Changing a Nanobody Against a Viral Holliday Junction Resolvase

The target is a Holliday junction resolvase from the Rudiviridae, a family of viruses that infect archaea. Enzymes of this kind cut four-way DNA junctions. The binder is a nanobody, a single antibody domain. Residues are numbered sequentially along each chain as shown.

Target sequence: MKNFRASGKYYEYKALDFLKQNGFFALRIPVSGTGKQPLPDIIAVRENTIYPIEVKSTSKNRIVIDDFQINKLFEFCKILSFCNCKPAILVFFKKYKNVILQEVYRNERTEIYFKK

Starting nanobody sequence: QVQLVESGGGVVQPGRSLRLSCAASGSISSISLLGWYRQAPGKQRELVASIRTRTGRTNYADSVKGRFTISRDNSKNTMYLQMNSLKPEDTAVYYCYAESKYLDYSGSSVMEFYWGQGTQVTVSS

Modelled complex:
Amino acid sequence: MKNFRASGKYYEYKALDFLKQNGFFALRIPVSGTGKQPLPDIIAVRENTIYPIEVKSTSKNRIVIDDFQINKLFEFCKILSFCNCKPAILVFFKKYKNVILQEVYRNERTEIYFKK
Amino acid sequence: QVQLVESGGGVVQPGRSLRLSCAASGSISSISLLGWYRQAPGKQRELVASIRTRTGRTNYADSVKGRFTISRDNSKNTMYLQMNSLKPEDTAVYYCYAESKYLDYSGSSVMEFYWGQGTQVTVSS
């Protein structure tokens, strides 16, 4: 059964608005889901750092991001080798009404928690 | 977890002053930015003022520069917004805002964003 409120596009627009409200310059990449090119959902910039961002939402207190999705962010950063580029995941923890932006340290399967 | 509690809102006449307070509690050692946002009816929430906790660097919206001053008392984990020369256009709900930034054990940066419940400021004759 589908839940249209859990649409990835909806949370990508929410993430864009959220990032702009928190002092980032941000752009959404509308076709990032094709799977062929390493395109993040959003590119955001603040304080001389570029963040290629994958947007996720969950009703749980944790979420797992596949290594394929993480790799896309690292591959994108290779294009910006002369810049400070930090792959990151923006997670909406719906049940807790909380948002976390976490930089991804290693190019591997990543688990992100909301700790309370 | 960071909790933010605002106080100091109210109804005042144009040209008067108000001072808002925001007390931060919980996991406050990782707070890297404190600020005030406001939202008037039918408008988007907007930044009013912010202050970086380590450097003390401030940032102000153009509409409030020269009238509003953000400050903090590190010993009390309290932030203030002094609002002078208030105008009817300053009428809004004012929200305390905090950003936490810390490194996890692997050296990755984690940013979290916290909001207070809001306090009403009304400027009217």
């Amino acid at each position: 059964m589908k839940n249209f409120r859990a649409s990835g596009k909806y949370y990508e627009y929410k993430a864009l608005d959220f990032l702009k409200q928190n002092g980032f310059f941000a752009l959404r990449i509308p076709v990032s889901g094709t799977g062929k090119q390493p395109l993040p959902d959003i590119i955001a910039v603040r304080e001389n750092t570029i963040y290629p961002i994958e947007v996720k939402s969950t009703s749980k207190n944790r979420i797992v991001i596949d290594d394929f999705q993480i790799n896309k962010l690292f591959e994108f950063c290779k294009i910006l080798s002369f810049c400070n580029c930090k792959p990151a995941i923006l997670v909406f923890f719906k049940k807790y009404k909380n948002v976390i932006l976490q930089e991804v340290y290693r190019n591997e399967r990543t688990e992100i928690y909301f700790k309370k | 977890q960071v909790q933010l509690v605002e106080s100091g809102g109210g109804v005042v006449q144009p040209g008067r002053s108000l001072r808002l307070s925001c007390a931060a509690s919980g996991s406050i050692s990782s707070i890297s930015l404190l600020g005030w946002y406001r939202q008037a009816p039918g408008k988007q929430r907007e930044l009013v003022a912010s202050i970086r906790t380590r450097t003390g660097r401030t940032n102000y919206a153009d509409s409030v520069k020269g009238r509003f001053t953000i400050s903090r008392d590190n010993s009390k984990n309290t932030m203030y917004l002094q609002m002078n020369s208030l105008k009817p256009e300053d009428t809004a709900v004012y929200y305390c805002y905090a950003e936490s930034k810390y490194l996890d054990y692997s050296g990755s940066s984690v940013m979290e964003f916290y909001w207070g419940q809001g306090t009403q400021v009304t400027v009217s004759s």

The site combines a helix carrying Asp17, Phe18, Gln21 and Asn22, a strand running from Asn98 to Glu103, a second strand at Glu111 to Tyr113, and the loop between them, with Tyr105 and Glu108. It therefore offers nonpolar patches beside polar and acidic groups. All structures and binding effects described here were computed, and none has been tested by experiment. The starting nanobody had no settled placement on the target. Each mutant below was built on the incumbent, the best design up to that point.

The first mutant, Tyr105Pro/Ser106Arg, altered two neighbors in the nanobody's third binding loop, CDR3. It came out ahead in the prediction and became the incumbent. The old contacts could not be read, but in the mutant binder Arg106 formed a salt bridge with target Glu108, and its backbone hydrogen-bonded to target Tyr105. Pro105 made no steady contact. The pairing of opposite charges probably helped, though the two changes were not separated.

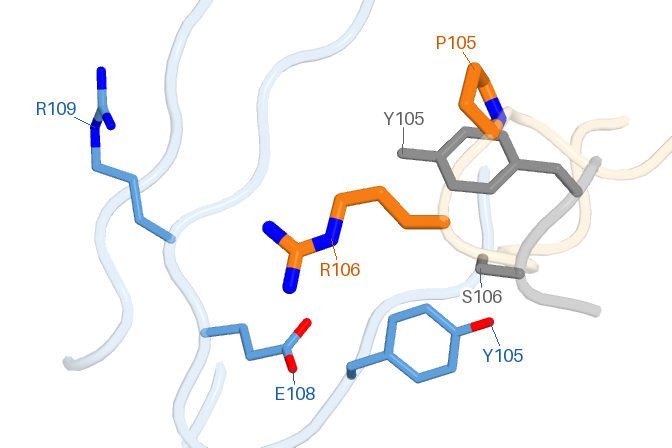
Tyr105Pro/Ser106Arg in close-up, with the old side chains gray, the new ones orange, and target residues Tyr105, Glu108 and Arg109 blue. The close-ups each come from a single predicted structure, whose polar contacts are dashed; only those that persist from model to model count as bonds in the text.

Next came Asp104His/Ser108Trp, also in CDR3. Predicted affinity decreased, and the incumbent stayed. There, binder Asp104 had hydrogen-bonded to target Gln102, while the Ser108 side chain bonded to the backbone of Glu103 and the residue packed against Tyr105. The mutant had no settled placement, so its new contacts are unknown. Trp is far larger than Ser, and may not have fitted this close contact.

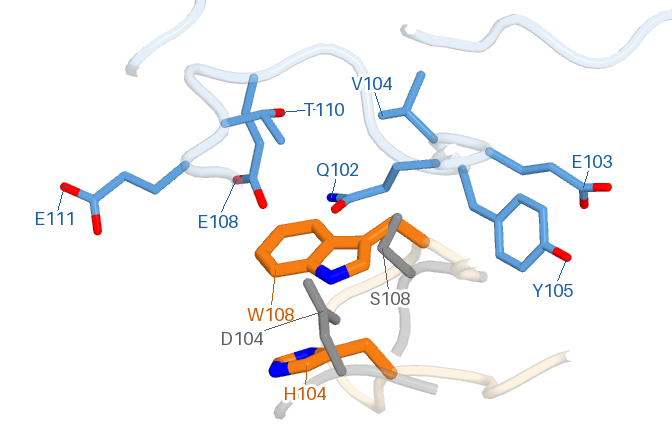
Asp104His/Ser108Trp in close-up, with target residues including Gln102, Glu103, Tyr105 and Glu108.

Ser109Pro/Val110Asp moved one step along the same loop. This mutant came out far behind in the prediction, leaving the incumbent in place. Binder Ser109 had paired backbone to backbone with target Glu103, and Val110 had packed against Gln102; neither contact could be confirmed afterward. One possible cause is the negative charge that Asp put in place of a nonpolar side chain.

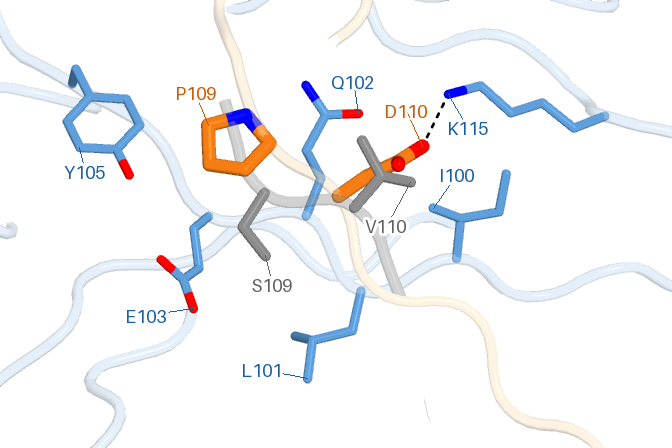
Ser109Pro/Val110Asp in close-up, with target residues including Leu101, Gln102 and Glu103.

Arg106Ser/Met111Leu restored the original Ser at 106 and altered a second CDR3 position. Predicted affinity decreased sharply, and the incumbent was kept. Binder Arg106 had held the salt bridge to target Glu108, while Met111 had packed on Leu101 and paired with its backbone. The mutant's placement was unclear. Ser has no charge to offer Glu108, which may explain part of the loss; the share due to Leu111 is unknown.

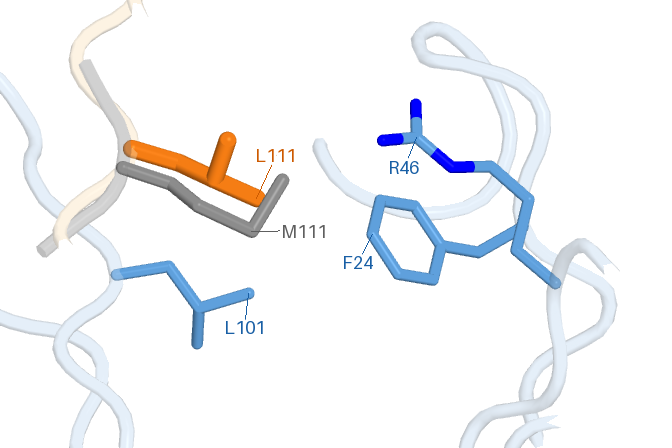
Met111Leu in close-up, with target residues Phe24, Arg46 and Leu101.

The triple mutant Asp104Asn/Ser108Leu/Met111Asp followed. It fell far behind in the prediction, so the incumbent did not change. All three binder residues had been in contact: Asp104 with target Gln102, Ser108 with Glu103 and Tyr105, and Met111 with Leu101. No reliable new contacts emerged. A charged Asp is a poor match for nonpolar Leu101, a likely contributor among three changes.

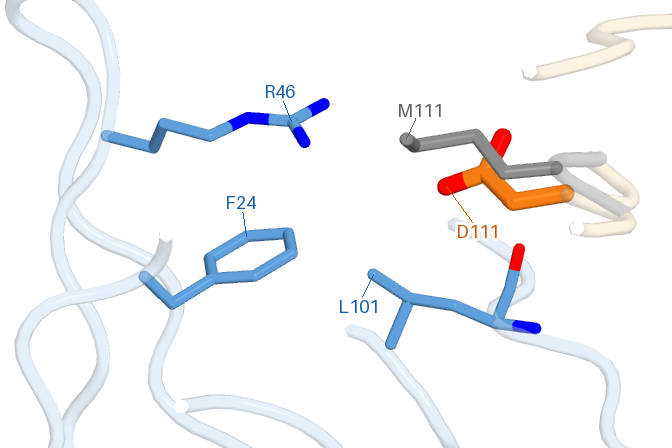
Met111Asp laid onto the earlier design's pose, with target residues Phe24, Arg46 and Leu101.

Gly107Trp/Phe113Asp changed two more CDR3 residues. The prediction put it far behind, and the incumbent remained. Binder Gly107 had used its backbone to hydrogen-bond to target Tyr105, and Phe113 had packed among Phe18, Asn22 and Leu101. The mutant's own placement was uncertain. Replacing a large aromatic side chain with a small charged one probably cost nonpolar contact, although Trp107 may also have done harm.

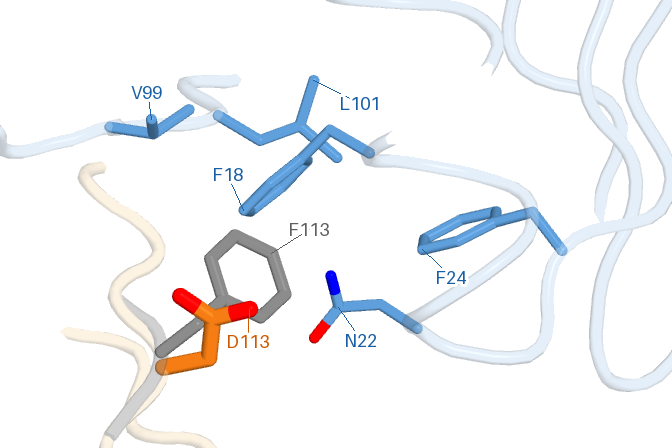
Phe113Asp laid onto the earlier design's pose, with target residues including Phe18, Asn22 and Leu101.

Gly107Asn/Phe113Gly tested the same pair of positions with different residues. Again predicted affinity decreased greatly, and the incumbent stood. The contacts at stake were those just described, and the mutant again lacked a settled placement. Gly has no side chain with which to replace Phe113's packing, a plausible reason for the loss, but Asn107 cannot be cleared.

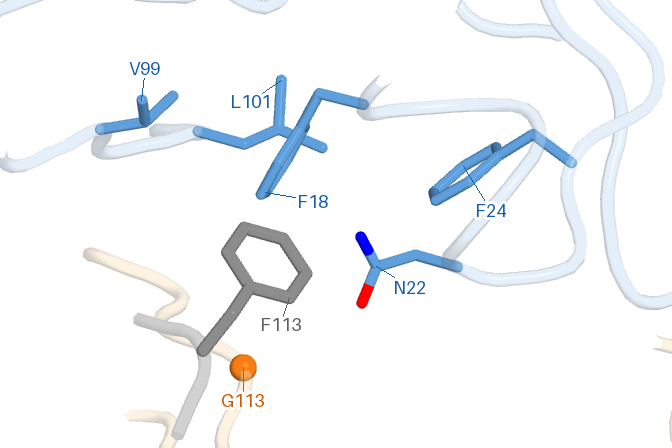
Phe113Gly in close-up, with target residues including Phe18, Asn22 and Leu101.

With Asp104Ser/Ser109Pro, predicted affinity increased, and this mutant became the incumbent. Binder Ser104 touched target Gln102 only lightly, where Asp104 had hydrogen-bonded to it. Pro109 kept both the backbone pairing with Glu103 and the packing against it. The contacts do not explain the gain. They do show that Pro109 can be accommodated, which shifts some suspicion for the earlier Ser109Pro/Val110Asp result onto Asp110.

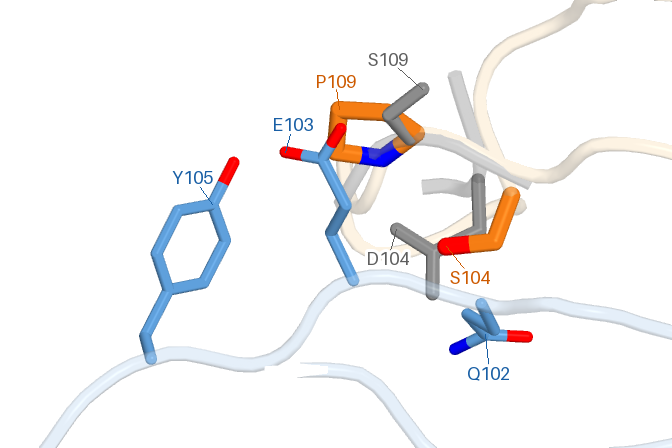
Asp104Ser/Ser109Pro in close-up, with target residues Gln102, Glu103 and Tyr105.

Ser108Tyr/Pro109Arg/Glu112Ile changed three CDR3 residues at once. It came out far behind in the prediction and was not carried forward. In the incumbent, binder Ser108 packed on target Gln102, Pro109 engaged Glu103, and Glu112 packed on Ile100. The mutant's contacts could not be determined. Tyr, like Trp and Leu before it, is much bulkier than Ser at 108, so crowding is a possible cause.

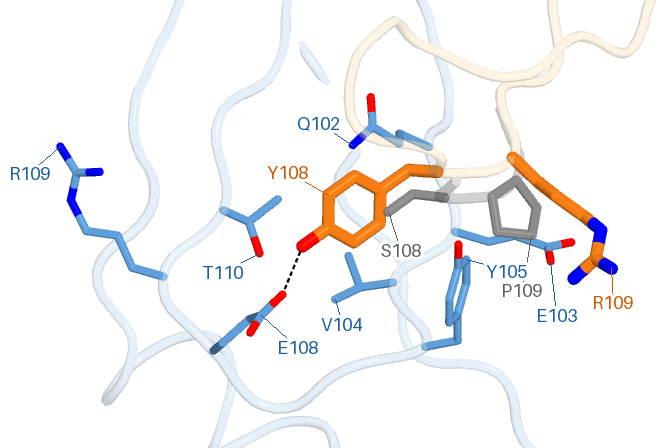
Ser108Tyr/Pro109Arg in close-up, with target residues including Gln102, Glu103, Tyr105 and Glu108.

Arg52Lys/Ser108Asn paired a change in the second binding loop, CDR2, with one in CDR3. Predicted affinity was about the same, and the incumbent was retained without these changes. Binder Arg52 had formed a salt bridge with target Glu47, while Lys52 made no steady contact. Asn108 packed on Gln102 and Glu103, and its side chain hydrogen-bonded to the backbone of Tyr105. Val110 gained packing on Ile100, but Gly107 lost its bond to Tyr105. Gains and losses may have balanced.

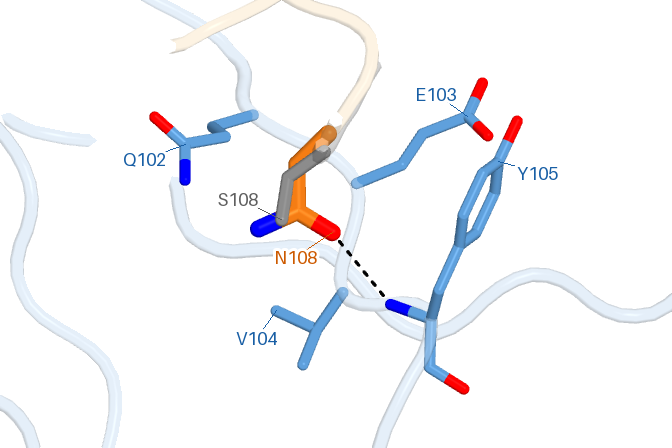
Ser108Asn in close-up, with target residues Gln102, Glu103, Val104 and Tyr105.

Gly107Thr/Phe113Leu returned to a familiar pair of positions. The mutant landed far behind in the prediction, and the incumbent held. Binder Phe113 had packed on target Phe18, Asn22, Phe24 and Leu101, and Gly107 had bonded through its backbone to Tyr105. No settled placement showed what replaced them. Leu is nonpolar but lacks an aromatic ring, which may matter beside Phe18 and Phe24; Thr107 is a second possible cause.

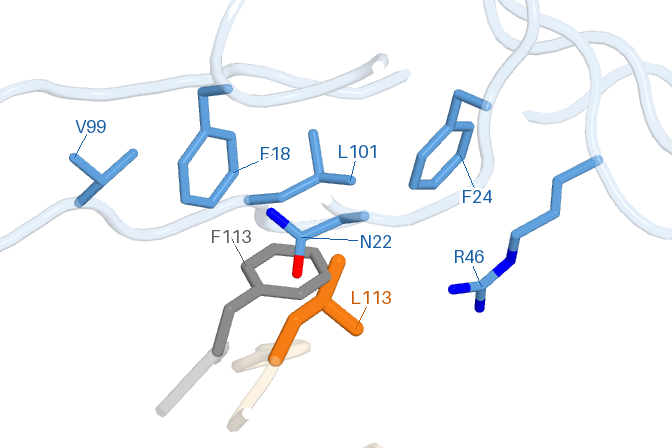
Phe113Leu in close-up, with target residues including Phe18, Asn22, Phe24 and Leu101.

Tyr97Gly/Ser108Asn took Asn108 up again with a different partner, at the base of CDR3. It came out ahead in the prediction and became the incumbent. Binder Tyr97 had only grazed target Asn22 and Arg46, and Gly97 made no steady contact. Asn108 packed on Gln102 and Tyr105, with its side chain hydrogen-bonded to the backbone of Glu103. Elsewhere, binder Gln44 bonded to Asp17, Glu112 to Asn98, and Trp115 packed on Phe18. The added polar contacts may have helped, but Asn108 had brought no gain alongside Lys52, so the credit remains open.

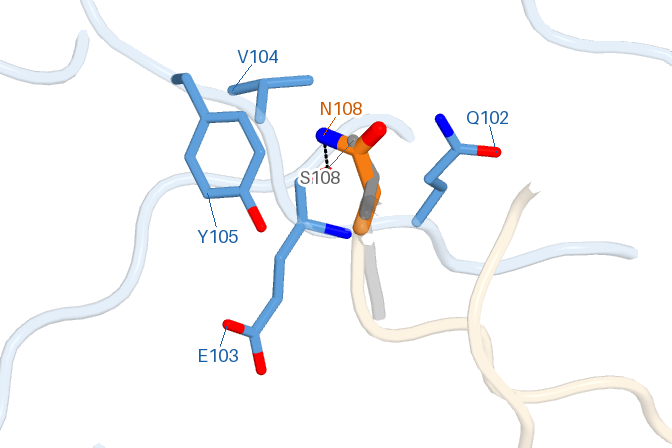
Ser108Asn in close-up, in the mutant that also carried Tyr97Gly, with target residues Gln102, Glu103, Val104 and Tyr105.

Arg52Lys/Thr55Ser/Met111Ile combined two CDR2 changes with one in CDR3. Predicted affinity increased, and the mutant became the incumbent. Binder Arg52 had bridged to target Glu47 but sat close to the like charge of Arg46; Lys52 kept the bridge without that clash. Position 55 made no steady contact before or after. Ile111 kept its backbone pairing and packing with Leu101, but lost Met111's packing on Phe24 and Tyr51. Easing the repulsion may have helped, though the changes were not tested apart.

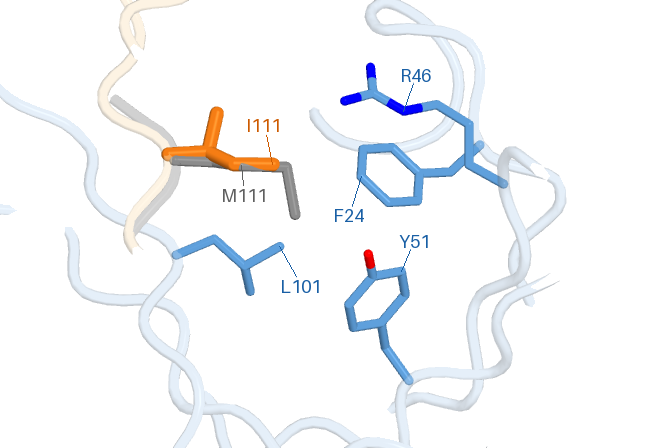
Met111Ile in close-up, with target residues Phe24, Arg46, Tyr51 and Leu101.

Ile28Thr/Ser104Arg/Tyr114Phe spanned the first binding loop, CDR1, and CDR3. It came out ahead in the prediction and replaced the incumbent. Binder Ser104 had barely met target Gln102; Arg104 packed on Gln102 and Tyr113, and its side chain hydrogen-bonded to Gln102 and to the backbone of Tyr113. Position 28 had no steady contact in either design, and position 114 kept its faint touch on Asn98. The longer, polar Arg104 is therefore the likeliest contributor, though not a proven one.

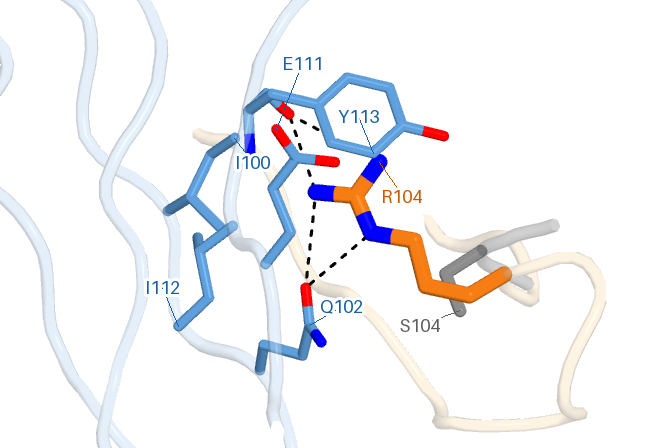
Ser104Arg in close-up, with target residues including Gln102, Glu111 and Tyr113.

Arg104Leu/Gly107Ser/Phe114Pro altered three CDR3 positions. Predicted affinity decreased sharply, and the incumbent stayed. Binder Leu104 only brushed target Gln102, losing Arg104's hydrogen bonds and its packing on Tyr113. Ser107 lost the backbone bond to Tyr105, and Asn108 no longer packed there. Pro114 lightly touched Lys97 and Asn98. Leu cannot replace the polar contacts of Arg, a probable part of the loss.

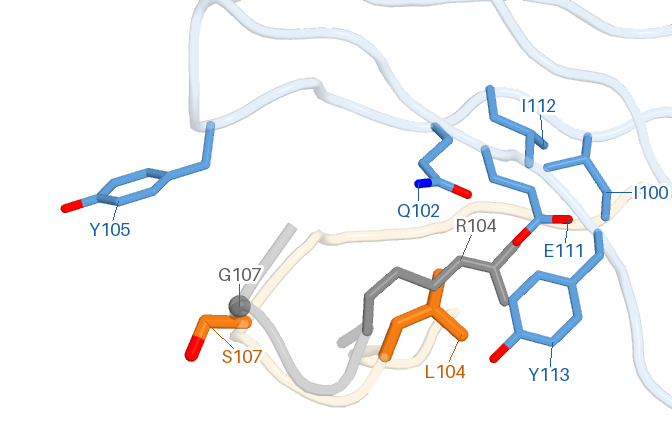
Arg104Leu/Gly107Ser in close-up, with target residues including Gln102, Tyr105 and Tyr113.

Phe113Val/Phe114Ile replaced two neighboring aromatic residues in CDR3. It came out far behind in the prediction, and the incumbent was unchanged. Binder Val113 still packed on target Phe18 and kept its backbone pairing with Val99, but lost Phe113's packing on Asn22 and Val99. Ile114 made only faint contacts. The salt bridge from Lys52 to Glu47 and the bond from Gln44 to Asp17 also disappeared, despite a new backbone pairing between Trp115 and Lys97. The smaller, non-aromatic Val probably filled the site less well.

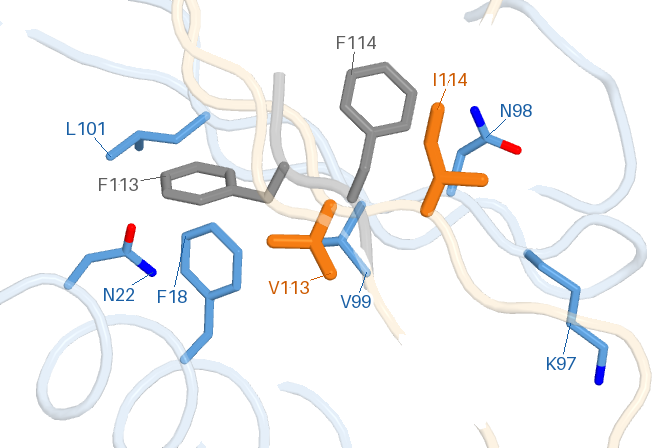
Phe113Val/Phe114Ile in close-up, with target residues including Phe18, Asn22, Asn98 and Val99.

The best design overall was the Ile28Thr/Ser104Arg/Tyr114Phe mutant, with all the changes carried forward before it. Its predicted affinity was far better than that of the starting nanobody, and its modeled placement was confident.

Final nanobody sequence: QVQLVESGGGVVQPGRSLRLSCAASGSTSSISLLGWYRQAPGKQRELVASIKTRSGRTNYADSVKGRFTISRDNSKNTMYLQMNSLKPEDTAVYYCGAESKYLRPRGNPVIEFFWGQGTQVTVSS

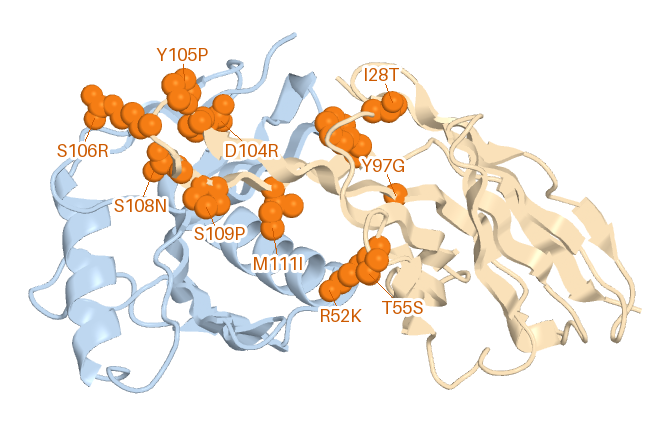
The whole final complex, with the target pale blue, the binder pale orange, and side chains that differ from the start shown as orange spheres.

For this target, the predictions favor a binder whose CDR3 lies along the strand from Asn98 to Glu103 and reaches the loop at Tyr105 and Glu108. Binder position 113 wants a large aromatic side chain against target Phe18 and Asn22: Asp, Gly, Leu and Val all fared far worse, though always with a companion change. Position 111 suits Met or Ile beside Leu101; Asp and Leu appeared only in losing combinations. At 106, a positive charge facing Glu108 is favored, and at 104, Arg made the fullest contacts with Gln102 and Tyr113. Position 108 seems to want something small and polar, such as Ser or Asn, rather than Trp, Leu or Tyr. Pro is accommodated at 109, and a positive charge at 52 can pair with Glu47. It is prudent to keep Gly107, since every mutant that replaced it lost heavily, and to avoid a negative charge at 110, although neither position was tested alone.